Client: Which surface of the target does this binder cover?

Consultant: The target is a DUF1971 domain-containing protein. The binder, an 89-residue helical minibinder, lies across a short helix, the loops on either side and parts of the neighbouring strands. The structures and every change in binding come from computation, not from measurement.

Client: Here is the target sequence: MNQKDCLALPPGAQAYKRTPVFTQDTVPAGLLRDHVTREGTWALIHVLEGVVRYRVPGLDVEQDLHPAAAPGVVLPQMPHSVQPVGAVRFFVEFYALQPQEQAGRPGLPSTGLVE

And here is the starting binder: SEEKAKLFMITFNKYYRKWDKVVDKYPKDKKKQKKYARIIAKKMIKDLKKKGLTRQEILDKVKEYRDEIGYMYPGVEIFADAAIEILKN

Structure prediction before any mutation:
């Protein structure tokens, strides 16, 4: 199978949380180095403005994400990083097959960090 | 408010980066890590209060960053715990 088949949300995955919009000045420092999501958590990287360079060394993936491109897909437990290329606005949307268990609280299906 | 959430995010990232450099310098010295985490957290809290956030708003946000999005901040527990200790008086 090709690399794109490896970078996909599983059927039935539901969004349960998203981050605030980040800029080159506000991006969490941990995202700039190789890091992983929690077990059972996929994510989509949505670029609203500018370019975010997305790397997944284990899959030999390097993509420049931008508003016209499909969102970057983050697999559970897969080392990856992002790097703003100049000025950016982007956010991360988290997905799970069992979102209430992944969110850790009843009644917090997708919105704990956004408003 | 949305403005306060943005101010927290910018400020937290600034001081987390300073603390992350401490971890890089002293990766196995937990006593030094805790000492510097406390120093940096005090400065962060002072800065956040100057920007108009209340003690409770800061406490709620630090707990959120430790417990709900901490995986985006490697090692955040030590830094966040220091901030929480200061904030509880």
């Amino acid at each position: 199978m090709n690399q794109k088949d490896c970078l996909a949300l599983p059927p039935g995955a539901q969004a349960y949380k998203r981050t605030p919009v980040f800029t080159q000045d506000t991006v969490p420092a941990g995202l700039l180095r190789d890091h992983v999501t929690r077990e059972g958590t996929w994510a989509l990287i949505h670029v609203l403005e500018g370019v975010v360079r997305y790397r997944v060394p284990g899959l030999d993936v390097e993509q420049d994400l931008h508003p016209a491109a499909a969102p970057g897909v983050v697999l559970p437990q897969m080392p990856h990083s992002v790097q703003p290329v100049g000025a950016v606005r982007f956010f991360v949307e988290f997905y799970a097959l069992q979102p209430q268990e992944q969110a850790g609280r009843p009644g917090l299906p997708s919105t704990g960090l956004v408003e | 408010s949305e403005e306060k959430a943005k101010l927290f995010m910018i400020t937290f990232n600034k001081y987390y980066r300073k603390w992350d450099k401490v971890v890089d310098k002293y990766p196995k010295d937990k006593k030094k890590q805790k000492k510097y985490a406390r120093i940096i957290a005090k400065k962060m809290i002072k800065d956040l209060k100057k920007k108009g956030l209340t003690r409770q708003e800061i406490l709620d946000k630090v707990k959120e960053y430790r417990d709900e999005i901490g995986y985006m901040y490697p090692g955040v527990e030590i830094f966040a715990d220091a901030a929480i200790e200061i904030l509880k008086n």

What does Asn13Tyr, in the binder's first helix, do?

Consultant: It is expected to give a weaker binder than the start, which remains the incumbent, meaning the best design so far and the basis for each round. Asn13 hydrogen-bonds to the backbone of the target's Asp25, Val27 and Ala29. With tyrosine, no reliable binding pose emerges, probably because the ring cannot reproduce the small amide's bonding geometry.

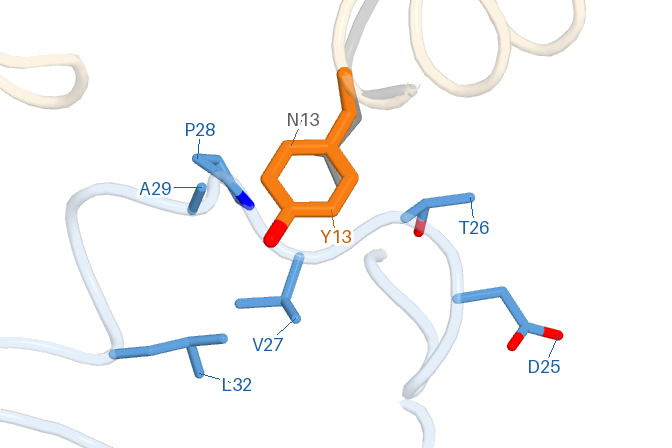
Asn13Tyr is laid onto the earlier pose near target Asp25, Val27 and Ala29, with the old side chain gray, the new one orange and target residues blue. These views use one predicted model apiece and draw its polar contacts as dashes; the discussion ignores those that don't recur across predictions.

Client: What about Asp20Tyr, further along that helix?

Consultant: That too is expected to be a weaker binder. Asp20 forms a salt bridge with the target's Arg33. Tyrosine removes the negative charge and adds bulk, and the binder's placement becomes uncertain.

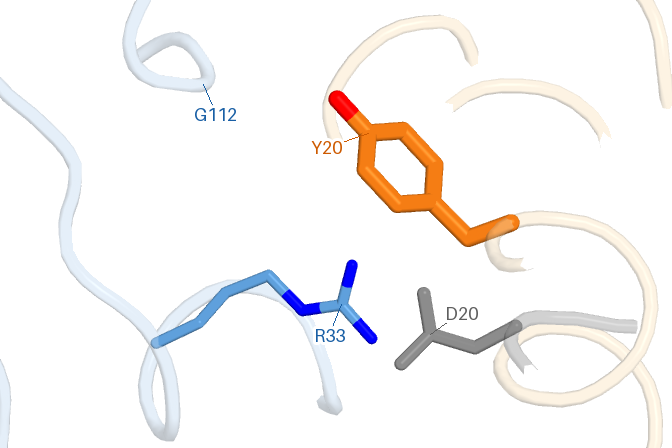
Asp20Tyr is shown with target Arg33 and Gly112.

Client: And Asp20Ala?

Consultant: Again a weaker binder is expected, with no dependable pose. Since a small replacement and a large one both fall short, the lost salt bridge to the target's Arg33 is a likelier cause than crowding.

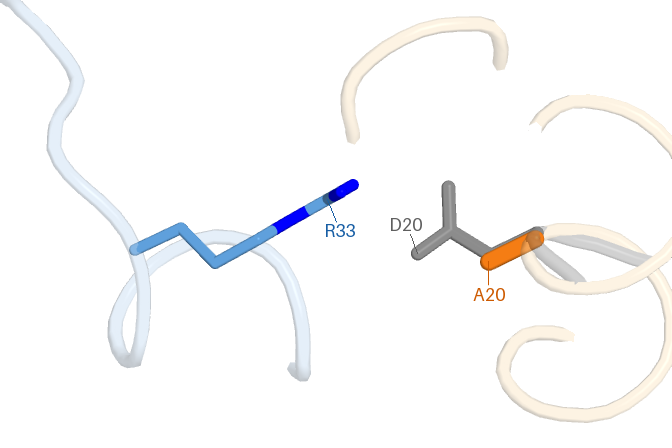
Asp20Ala is laid onto the earlier pose beside target Arg33.

Client: How does Ala5Lys, early in the first helix, fare?

Consultant: Predicted binding is about the same, so the incumbent stays. Alanine has no consistent contact there, while lysine reaches the target's Pro20. A flexible chain resting on that ring seems to add little.

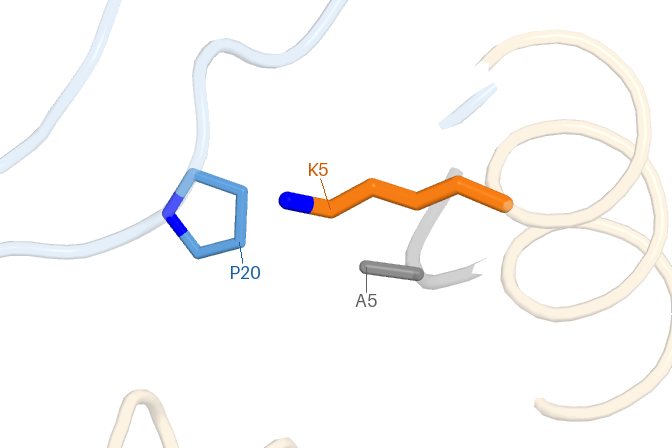
Ala5Lys is shown with target Pro20.

Client: What happens with Ile69Gly, in the third helix?

Consultant: The variant is expected to be a weaker binder, and it cannot be placed with confidence. Ile69 has no persistent target contact in the starting design, so the contacts do not explain this. Glycine may loosen the helix or the binder's own packing.

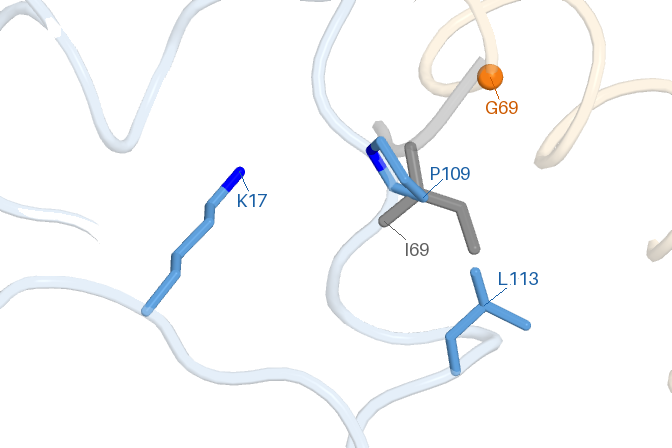
Ile69Gly is shown with target Lys17, Pro109 and Leu113.

Client: And Tyr71Leu, near the end of that helix?

Consultant: This is expected to be a stronger binder, and it becomes the incumbent. Tyrosine lies against the target's Arg38 and Phe94. Leucine keeps both, adds the target's Tyr16 and makes a backbone-to-backbone hydrogen bond with Arg38, perhaps because a smaller side chain lets the main chains approach. The pose also shifts: binder Asn13 settles against target Pro28 and Ala29, binder Ile69 meets that same proline, and the binder's own Tyr16 leaves Ala29.

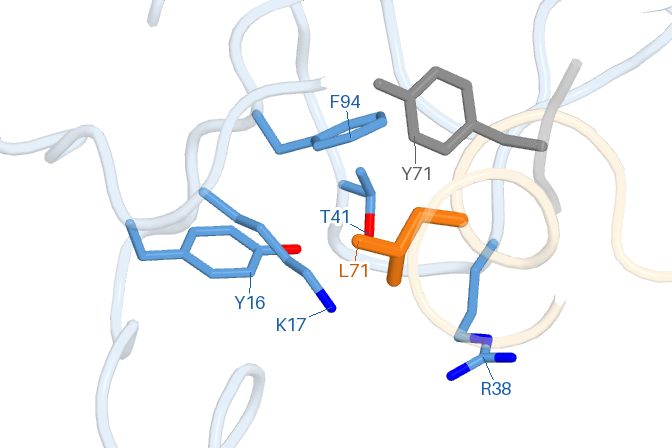
Tyr71Leu is shown with target Tyr16, Arg38 and Phe94, the old binder laid onto the new pose.

Client: With Leu71 in place, what does Glu68Thr do in the same helix?

Consultant: A stronger binder is expected, so Thr68 is carried forward too. In the incumbent, glutamate rests on the target's Pro20. Threonine sits against target Thr19 instead, and binder Met9 gains contact with target Phe22. The shorter, uncharged side chain may fit this loop more snugly.

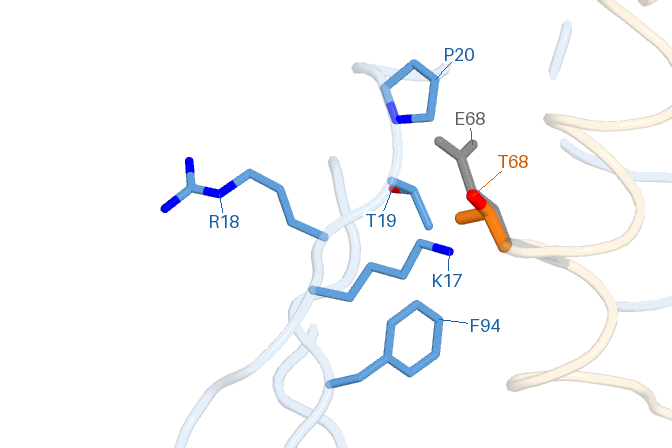
Glu68Thr is shown with target Lys17, Thr19 and Pro20.

Client: Back in the first helix, what about Ile10Gly?

Consultant: It is expected to make a weaker binder. Isoleucine only grazes the target's Asp25, and glycine makes no lasting contact. Binder Asp20 gains packing against target Arg33, but binder Met9 loses target Phe22. With so little direct contact at stake, reduced helix stability is a plausible cause.

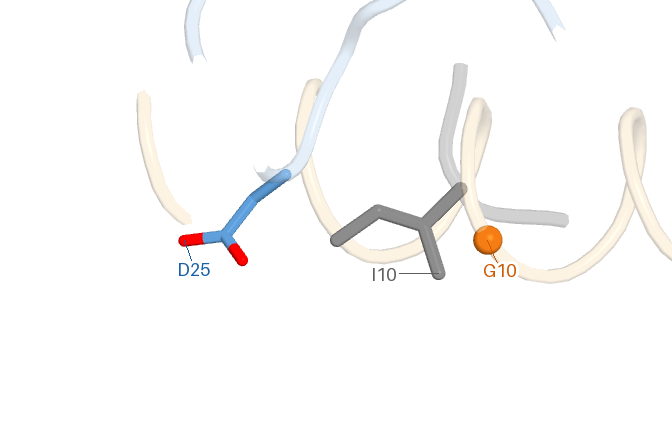
Ile10Gly is shown with target Asp25.

Client: And Ile10Arg/Arg17Met, both in that helix?

Consultant: The pair is expected to give a far weaker binder. Arg10 gains a salt bridge to the target's Asp25, and Met17 touches target Ala29 just as the arginine does. Binder Thr68 moves from target Thr19 to Lys17. These contacts do not account for so large a loss, and neither substitution can be blamed alone.

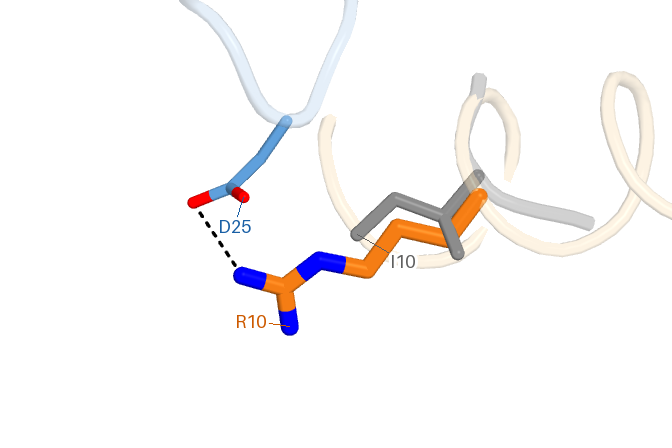
Ile10Arg is shown with target Asp25.

Client: What does the round with Ile69Tyr show?

Consultant: A weaker binder is expected. Ile69 now sits against the target's Phe22 and Pro28, and tyrosine keeps both while adding Thr19. Binder Thr68 gains a hydrogen bond to target Lys17, and binder Asp20 packs against target Arg33. However, binder Met9 loses target Phe22, and binder Leu71 loses its packing against target Arg38. The larger ring may gain its contact at its neighbours' expense.

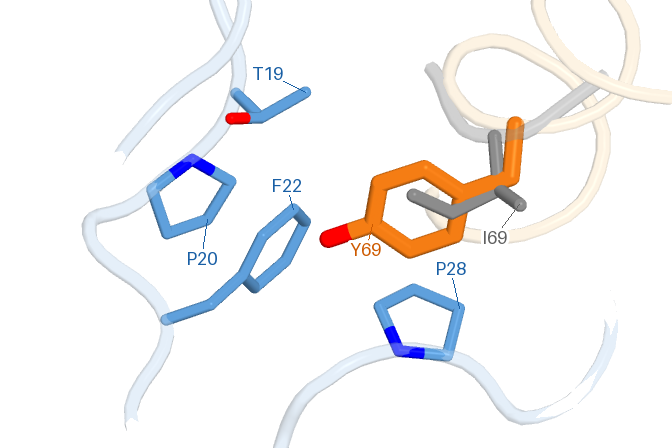
Ile69Tyr is shown with target Thr19, Phe22 and Pro28.

Client: How about Met9Trp, in the first helix?

Consultant: That is expected to be a far weaker binder. Methionine lies against the target's Phe22 and Thr26, whereas tryptophan touches Thr26 and Pro28. The binder shifts, bringing its Glu64 onto target Pro20 and its Thr68 onto target Lys17. The rigid indole probably cannot fit where the flexible methionine does.

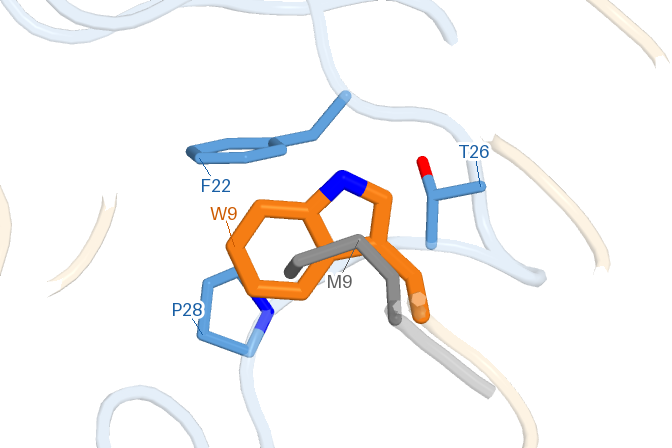
Met9Trp is shown with target Phe22, Thr26 and Pro28.

Client: And Gly70His, in the third helix?

Consultant: The expectation is a weaker binder. Glycine just brushes the target's Arg38, while histidine presses against it. The pose moves, and that arginine loses both its salt bridge with binder Glu77 and its packing with binder Leu71. Binder Met9 also leaves target Phe22. Bulk here seems to displace more useful interactions.

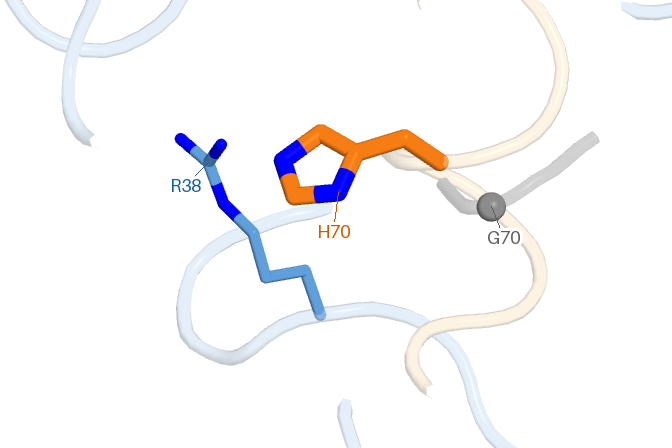
Gly70His is shown with target Arg38.

Client: What does Asn13Phe do to this incumbent?

Consultant: It is expected to make it a far weaker binder, with no trustworthy pose. Asn13 now hydrogen-bonds to the backbone of target Val27 and Ala29 while nestling against Pro28 and Ala29. A phenyl ring has no way to make those hydrogen bonds.

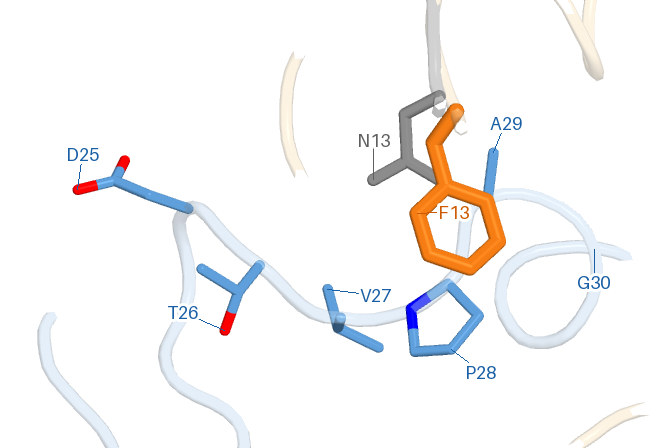
Asn13Phe is laid onto the earlier pose near target Val27, Pro28 and Ala29.

Client: What about Asp24Glu/Leu71Asp, spanning the first and third helices?

Consultant: Binding is expected to be essentially unchanged, and neither substitution is kept. Glu24 preserves the salt bridge to the target's Arg33 and adds packing against it. Leu71 touches the target's Tyr16, Lys17, Arg38 and Phe94. Aspartate instead hydrogen-bonds to that tyrosine and forms salt bridges with the lysine and arginine, retaining the Phe94 contact and the backbone bond. The backbone of binder Gly70 also bonds to target Arg38. The polar gains may simply offset the cost of stripping water from a charge.

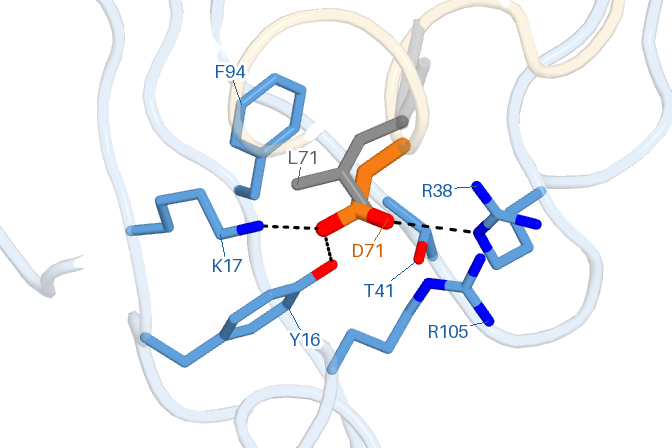
Leu71Asp is shown with target Tyr16, Lys17, Arg38 and Phe94.

Client: How does Asn13Gly fare?

Consultant: A far weaker binder is expected, and its position on the target is unresolved. Glycine cannot crowd anything, which suggests that the missing amide bonds to the target backbone matter in themselves.

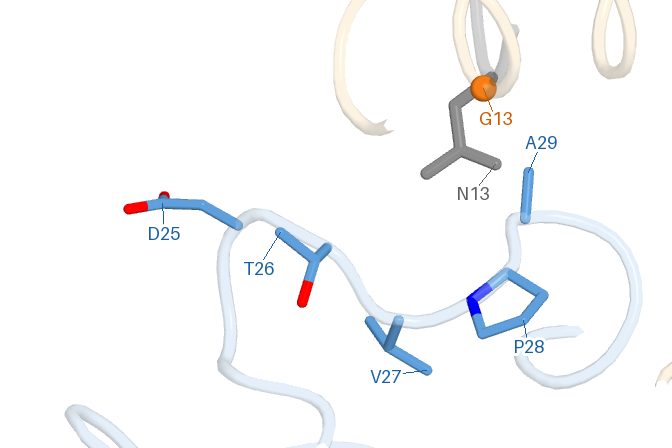
Asn13Gly is laid onto the earlier pose near target Val27, Pro28 and Ala29.

Client: And Asn13Ile?

Consultant: This is also expected to be a far weaker binder, with no convincing pose. Isoleucine offers hydrophobic surface, but it would leave the backbone of target Val27 and Ala29 without its hydrogen-bonding partner.

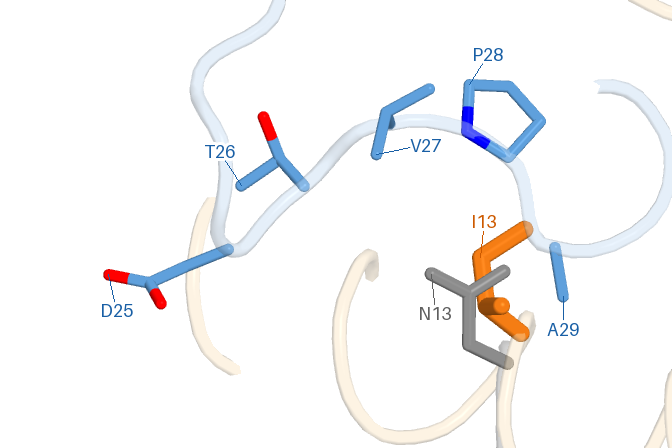
Asn13Ile is overlaid on the earlier pose beside target Val27, Pro28 and Ala29.

Client: What about Asn13Val?

Consultant: Once more the prediction is a far weaker binder that cannot be reliably placed. Valine is close to asparagine in size, so filling the space is apparently not enough without the polar group.

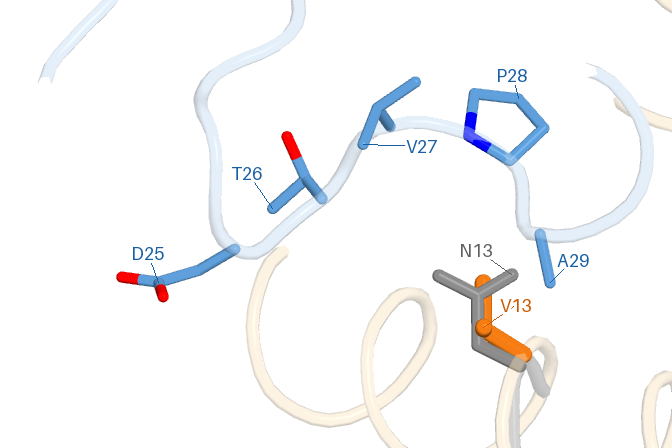
Asn13Val appears on the earlier pose with target Val27, Pro28 and Ala29.

Client: What does Met72Asn do, at the end of the third helix?

Consultant: It is expected to bind about as well as the incumbent, which stays. Methionine covers a largely hydrophobic patch formed by the target's Thr19, Phe22, Leu31, Val92 and Phe94. In a shifted pose, asparagine keeps Phe94 and hydrogen-bonds to target Tyr16 and the backbone of target Arg38. Among other changes, binder Lys6 gains a salt bridge to target Asp25, while binder Met9 loses target Phe22 and binder Leu71 loses target Tyr16. The gains and losses appear to cancel.

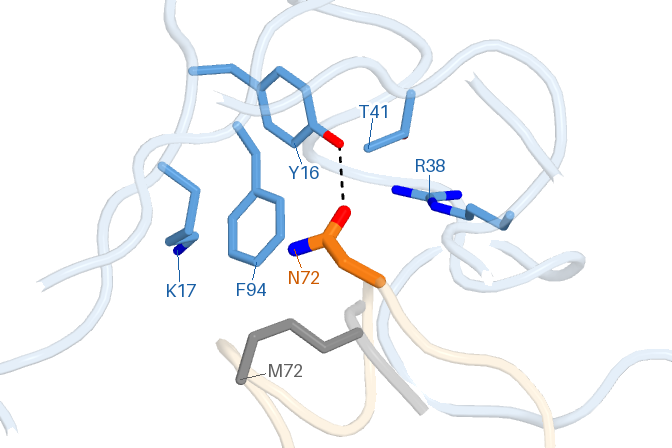
Met72Asn is shown with target Tyr16, Arg38 and Phe94, the old binder laid onto the new pose.

Client: And Gly70Ser/Tyr73Asn, in the third helix and the loop after it?

Consultant: This is expected to be a far stronger binder, and it becomes the incumbent. Ser70, like glycine, only skims the target's Arg38. Tyr73 lies against target Gly30 and His35, and asparagine keeps only His35. Binder Asp20 gains packing against target Arg33, but binder Asp67 loses a backbone hydrogen bond to target Lys17, and binder Arg66 comes near the like-charged target Arg38. These contacts do not explain the large gain. Serine might steady the helix and asparagine might suit the turn, but neither is tested alone.

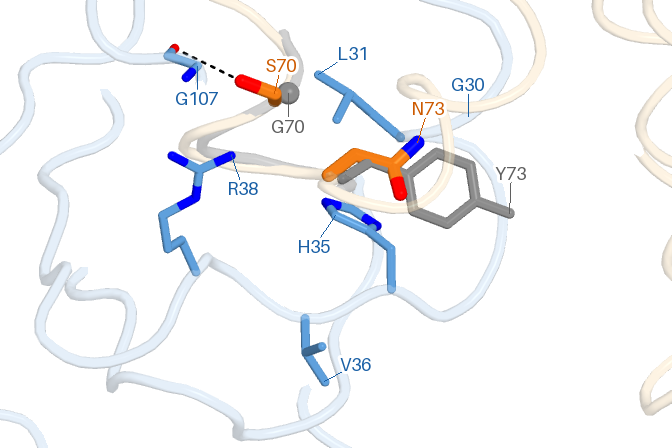
Gly70Ser/Tyr73Asn is shown with target Gly30, His35 and Arg38.

Client: Which design comes out best overall?

Consultant: The one carrying Glu68Thr/Gly70Ser/Tyr71Leu/Tyr73Asn. It is expected to be a far stronger binder than the start, and its interface is predicted with confidence. Its sequence is: SEEKAKLFMITFNKYYRKWDKVVDKYPKDKKKQKKYARIIAKKMIKDLKKKGLTRQEILDKVKEYRDTISLMNPGVEIFADAAIEILKN

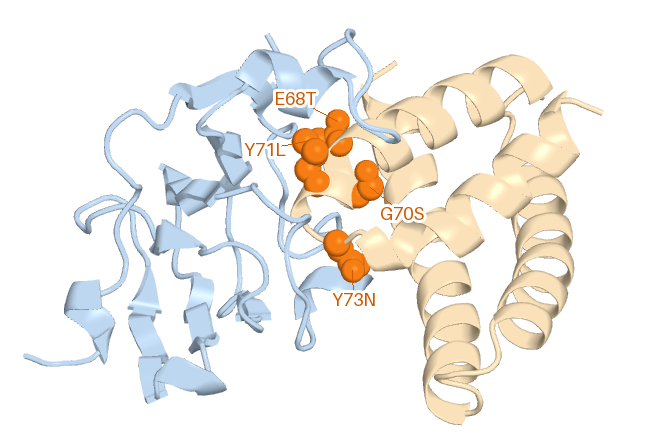
The whole final complex is shown with the target pale blue, the binder pale orange and the side chains that differ from the start as orange spheres.

Client: So what does this target want from a binder?

Consultant: In the binder's first helix, the predictions favor asparagine at position 13, bonding to the backbone of target Val27 and Ala29. They favor an acidic side chain at 20 facing target Arg33, accompanied by aspartate or glutamate at 24. Flexible methionine at 9 suits target Phe22 and Thr26.

In the third helix, they favor threonine at 68 against target Thr19, isoleucine at 69 against target Pro28, and a compact residue at 71 whose backbone can bond to target Arg38. Leucine serves there, and aspartate is comparable when paired with Glu24. Position 72 accepts either methionine's hydrophobic packing or asparagine's hydrogen bonds, and binder Ser70 and Asn73 are favored as a pair.

The predictions argue against replacing the binder's Asn13 or Asp20, against glycine at 10 or 69, against rings at 9, 69 or 70, and against Ile10Arg/Arg17Met. They favor judging any new contact by what happens to the rest of the interface.